# Mutational analysis of a nanobody designed against FKBP10

The target is an FKBP-type PPIase domain of mouse peptidyl-prolyl cis-trans isomerase FKBP10.

Target sequence: GDFMRYHYNGSLMDGTLFDSSYSRNHTYNTYVGQGYIIPGMDQGLQGACIGERRRITVPPHLAYGENGTGDKIPGSAVLIFDVHVIDFH

Starting nanobody, numbered sequentially rather than by an antibody scheme: EVQLVESGGGLVQPGGSLRLSCAASGFTFGSYAMSWVRQAPGKGLEWIGRIFPGGITYYNPSLKSLVTISRDNSKNTLYLQMNSLRAEDTATYYCARGKIFRPPELDIWGQGTTVTVSS

All structures and binding changes are computational predictions, not measurements.

1. The I56V + I100V mutant is a better predicted binder than the starting design and becomes the reference. In CDR2, V56 still touches target P39 but no longer reaches target L62. In CDR3, V100 keeps the backbone hydrogen bond to target Y64 and the packing against target Y64 and T69. Smaller branched side chains appear sufficient, but the contacts do not explain the gain, and neither mutation is isolated.

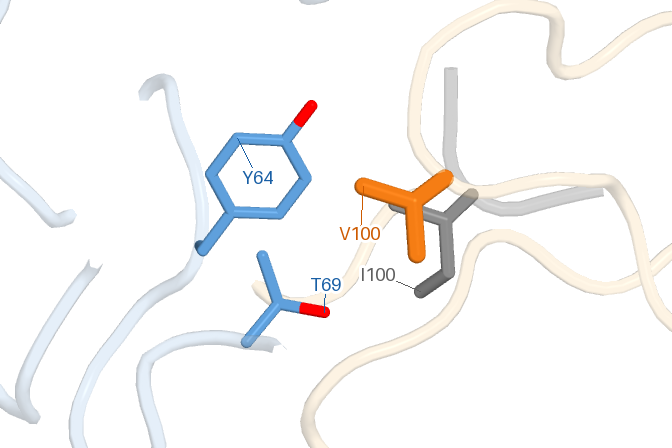
I100V beside target Y64 and T69, with the old side chain gray, the new one orange and target residues blue. Each close-up shows one of several predicted models, with close polar atoms joined by dashes; the text counts only contacts that most of the models share.

2. F101R scores far below the reference. In CDR3, F101 lies against target F18, D19 and I73, and its backbone hydrogen-bonds to target Y28. The mutant has no reliable pose. In this sequence context, arginine may fail to make up for the ring's nonpolar packing.

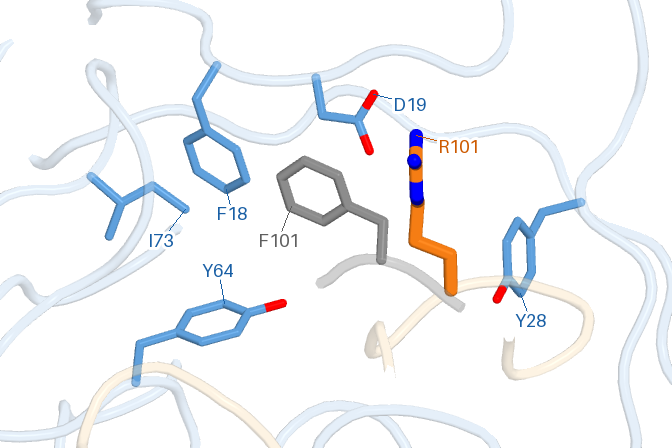
F101R overlaid on the reference pose, with target F18, D19, Y28 and I73.

3. G54D gives a much poorer predicted binder. This CDR2 glycine only grazes target H61, and the mutant cannot be placed with confidence. The loop may need glycine's small size or backbone freedom.

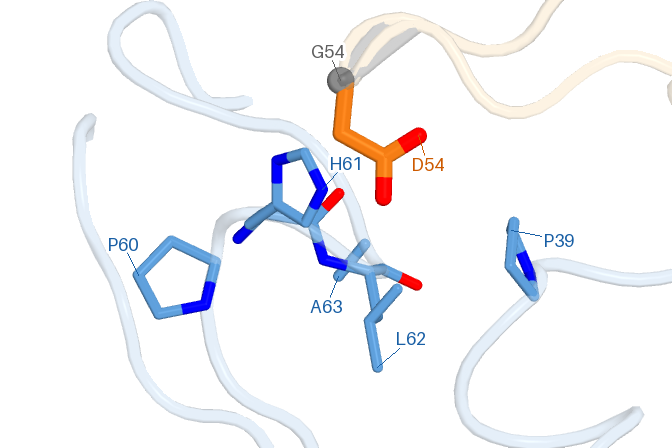
G54D overlaid on the reference pose, near target P60, H61 and L62.

4. F52W + G54I + V100M also scores far below the reference, with no dependable pose. In the reference, CDR2 residue F52 covers a largely nonpolar patch formed by target G35, I37, I38 and P39. Added bulk could cause crowding there, beside target H61 or against target Y64, but the effects cannot be separated.

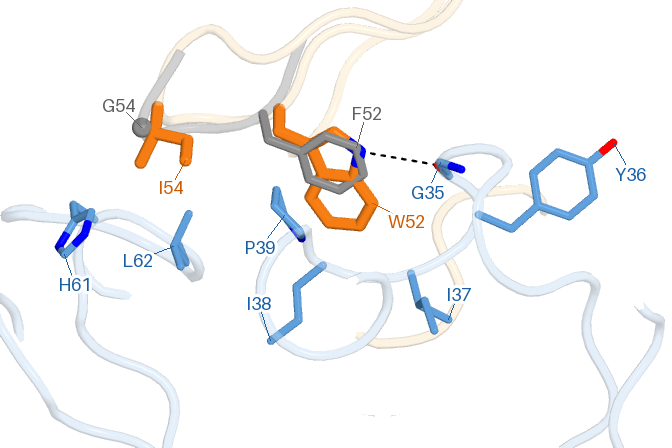
F52W and G54I with target G35, I37, I38, P39 and H61.

5. With F101H, the nanobody is a poorer predicted binder. H101 retains the backbone hydrogen bond to target Y28 but loses the packing against target F18, D19 and I73. Neighboring V100 picks up target I38 while losing its hydrogen bond to target Y64 and its contact with target T69. The smaller, more polar ring seems to seat the loop less well.

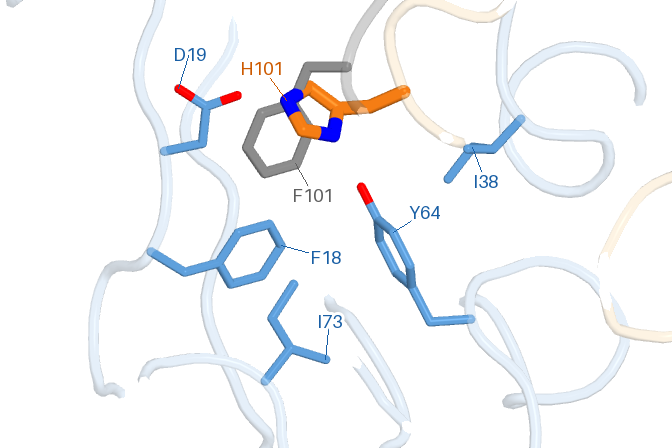
F101H among target F18, D19, I38, Y64 and I73.

6. T28L + R50Y + P104L scores far below the reference. Before mutation, T28 in CDR1 touches target N67, R50 in CDR2 hydrogen-bonds to the backbone of target G35, and P104 in CDR3 rests on target Y36. Losing the arginine's hydrogen bond or adding leucine bulk could be responsible, but the mutant's placement is too uncertain to tell.

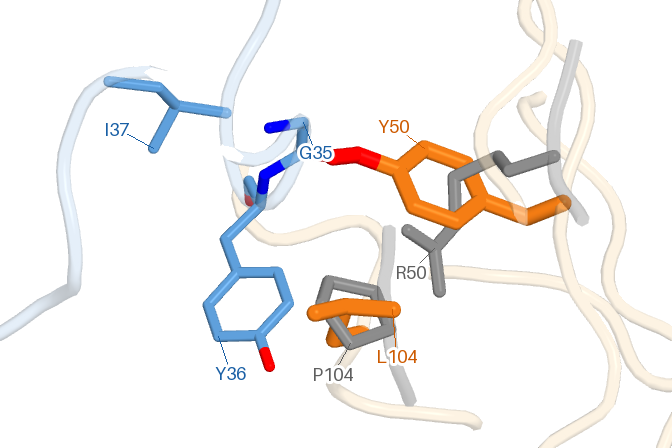
R50Y and P104L beside target G35, Y36 and I37.

7. Y58F + F101Y + R102G is a much poorer predicted binder and yields no trustworthy complex. In the reference, CDR2 residue Y58 lies on target Q34 and G35 and hydrogen-bonds to target D42, while CDR3 residue R102 packs against target Y28. The mutant removes a hydroxyl at 58, adds one at 101 and drops the side chain at 102, which may loosen the loop. The cause is unresolved.

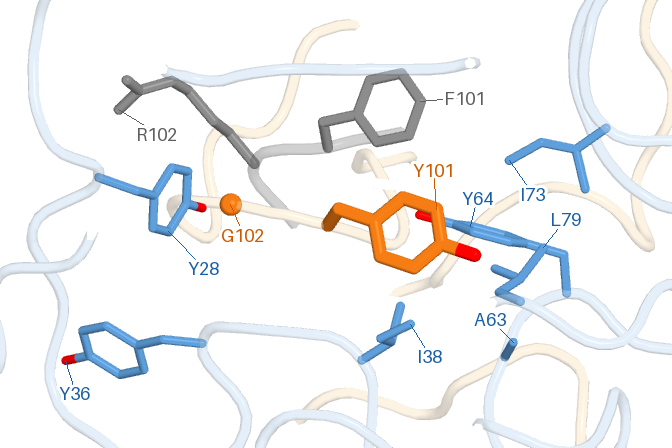
F101Y and R102G overlaid on the reference pose, with target Y28, Y36, Y64 and I73.

8. S31V scores far below the reference. In CDR1, S31 hydrogen-bonds to the backbone of target G68 and touches target T69. Valine is bulkier and lacks the hydroxyl, which plausibly explains the drop, although there is no reliable pose to confirm it.

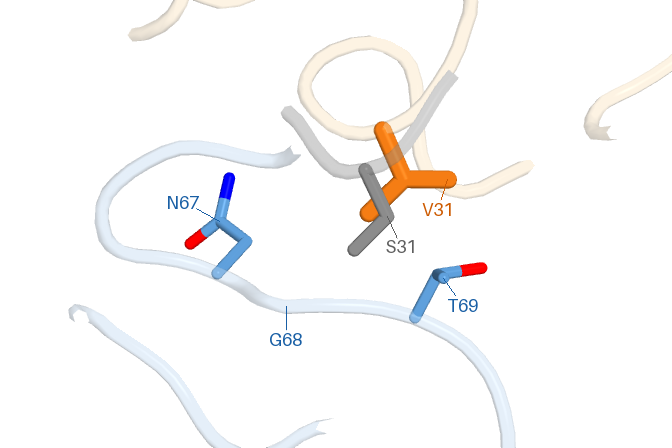
S31V next to target N67, G68 and T69.

9. V100I + F101R is a much poorer predicted binder, and its binding mode is uncertain. Restoring the starting isoleucine, which packs against target Y64 and T69 as valine does, fails to rescue the arginine of mutant 2.

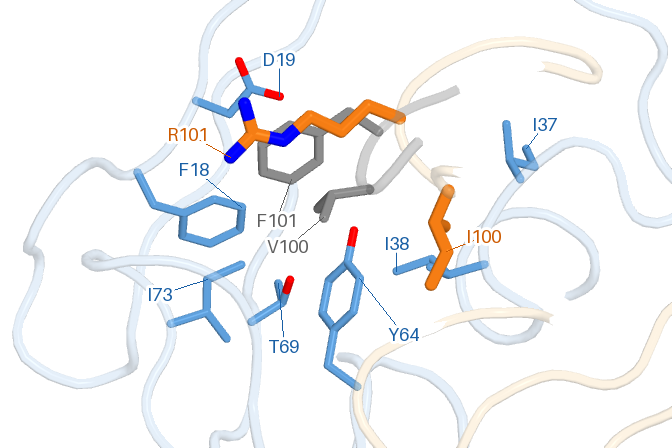
V100I and F101R with target F18, D19, Y64, T69 and I73.

10. G30S + F101L + R102V scores far below the reference and cannot be positioned reliably. G30 in CDR1 only brushes target Y64 and N67, whereas F101 and R102 supply packing around target F18, I73 and Y28. Shortening these adjacent CDR3 side chains may weaken that packing, though the serine could also contribute.

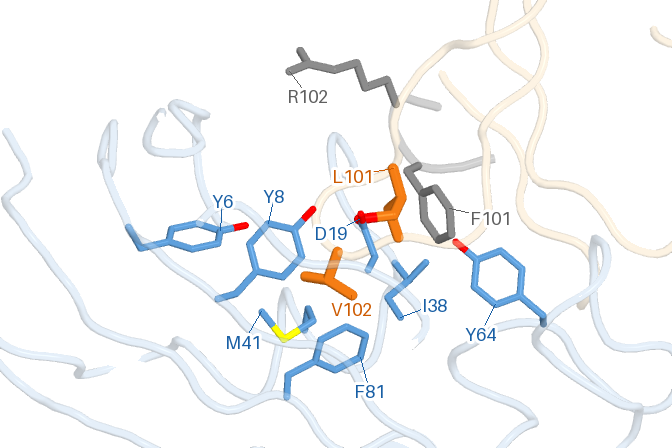
F101L and R102V with target Y6, Y8, D19, Y64 and F81.

11. F101N produces a much poorer predicted binder, again without a dependable pose. A short polar amide probably cannot replace the ring against target F18 and I73, in keeping with the packing lost by histidine.

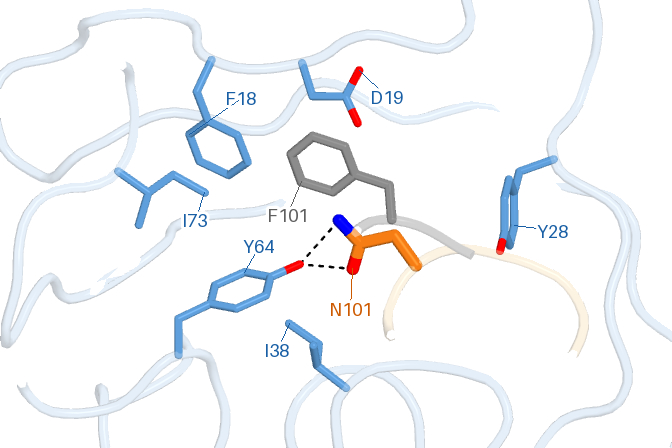
F101N among target F18, D19, Y28, Y64 and I73.

12. F52I + F101L scores far below the reference. Smaller aliphatic side chains replace the rings facing target I37 to P39 and target F18 and I73. The new contacts are uncertain, but hydrophobic character alone appears insufficient at one or both positions.

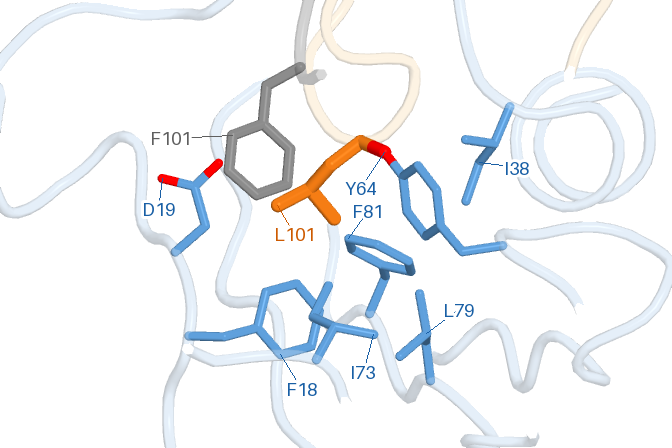
F101L in the double mutant, with target F18, D19, I73, L79 and F81.

13. F101L alone is a poorer predicted binder. Like histidine, leucine keeps the backbone hydrogen bond to target Y28 but gives up target F18, D19 and I73, suggesting that it lacks the necessary reach. The drop is milder than in mutants 10 and 12, so their other mutations, including F52I, probably add to the cost.

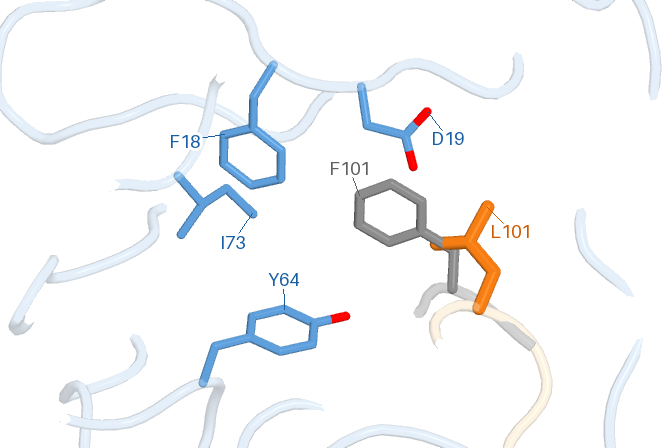
F101L with target F18, D19, Y64 and I73.

14. Y58F + F101R + P104A scores above the reference and replaces it. F58 stays on target Q34 and G35 without the hydrogen bond to target D42, and A104 still touches target Y36. R101 keeps the backbone hydrogen bond to target Y28 and packs against target D19 and R24, leaving target F18 and I73. The acidic D19 may offset repulsion from the like-charged R24. Binder V100 loses contact with target T69. Because F101R alone scores so poorly, its success here depends on Y58F, P104A or both. Removing the proline may let CDR3 accommodate arginine, but no mutant isolates this effect.

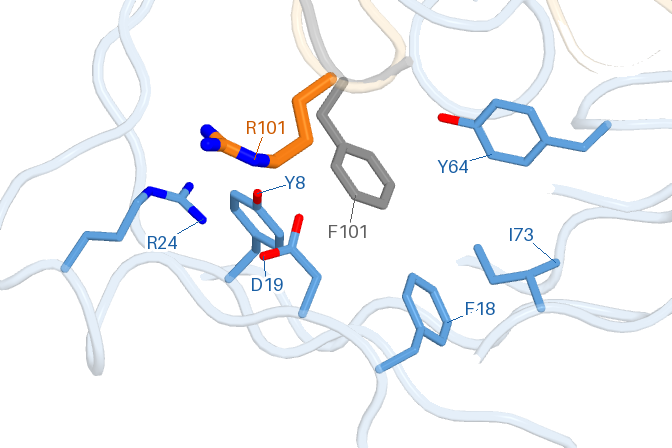
F101R in the triple mutant, with target Y8, F18, D19 and R24.

15. P53A is a better predicted binder and is carried forward as the reference. In CDR2, A53 packs against target Y64 as proline does. The gains appear in CDR3, where V100 recovers target T69 and R101 adds packing against target Y28. A smaller, less constrained residue may allow the loops to settle more closely onto the target.

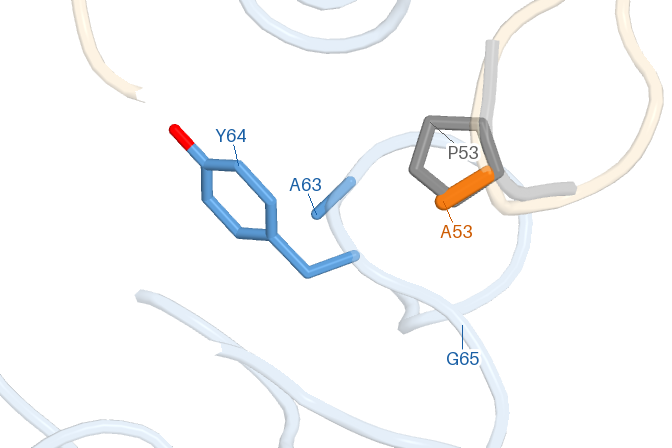
P53A beside target A63, Y64 and G65.

16. The reversion R101F scores far below the reference. Phenylalanine packs against target F18, D19, Y64 and I73, but the salt bridge that R101 now makes with target D19 disappears, as does the backbone hydrogen bond to target Y28. Binder R102 also loses its hydrogen bond to the backbone of target N29. In this background, the polar network seems to be worth more than aromatic packing, reversing the preference seen in mutant 2.

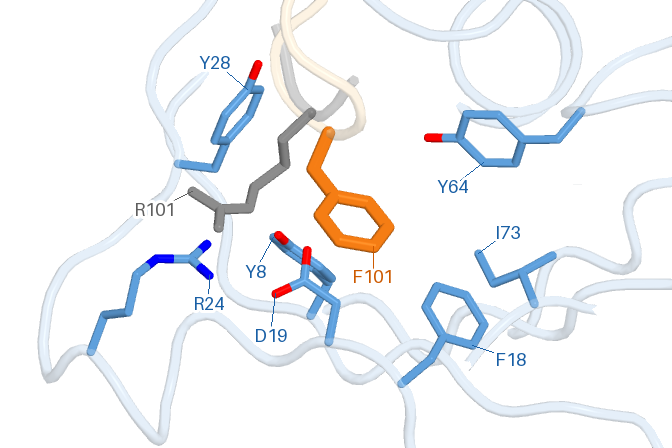
R101F among target F18, D19, R24, Y28, Y64 and I73.

The best design is mutant 15, which carries P53A + I56V + Y58F + I100V + F101R + P104A. It is a far better predicted binder than the starting nanobody, and its interface is modelled with moderate confidence.

Final sequence: EVQLVESGGGLVQPGGSLRLSCAASGFTFGSYAMSWVRQAPGKGLEWIGRIFAGGVTFYNPSLKSLVTISRDNSKNTLYLQMNSLRAEDTATYYCARGKVRRPAELDIWGQGTTVTVSS

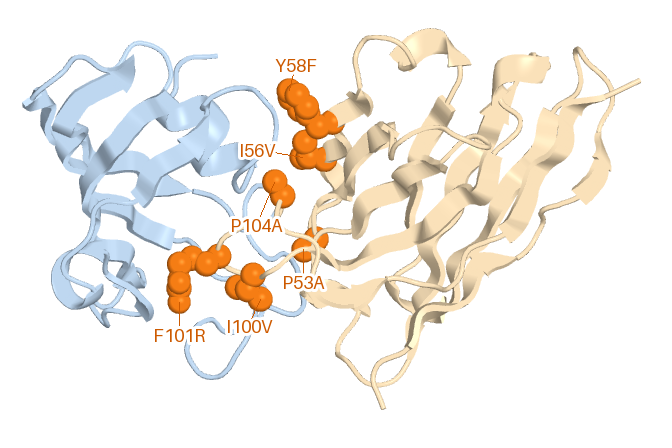
The final complex, with the target pale blue, the binder pale orange and side chains that differ from the start as orange spheres.

Against this target, the predictions favor a CDR2 that covers target G33 to P39 with phenylalanines at binder positions 52 and 58 and valine at 56, while R50 hydrogen-bonds to the backbone of target G35. Compact nonpolar residues, A53 and V100, suit target Y64, and the small polar S31 suits the backbone of target G68. In CDR3, they favor R101 paired with target D19, R102 against target Y28 and N29, and A104 on target Y36. The choices at 50, 52, 56, 58, 100, 102 and 104 rest on contacts and combined mutations, so they are less certain.

The predictions disfavor valine at binder position 31, aspartate in place of G54, and histidine, leucine or asparagine at 101. Position 101 is best chosen together with its surroundings: phenylalanine is preferred alongside P53, Y58 and P104, and arginine alongside A53, F58 and A104.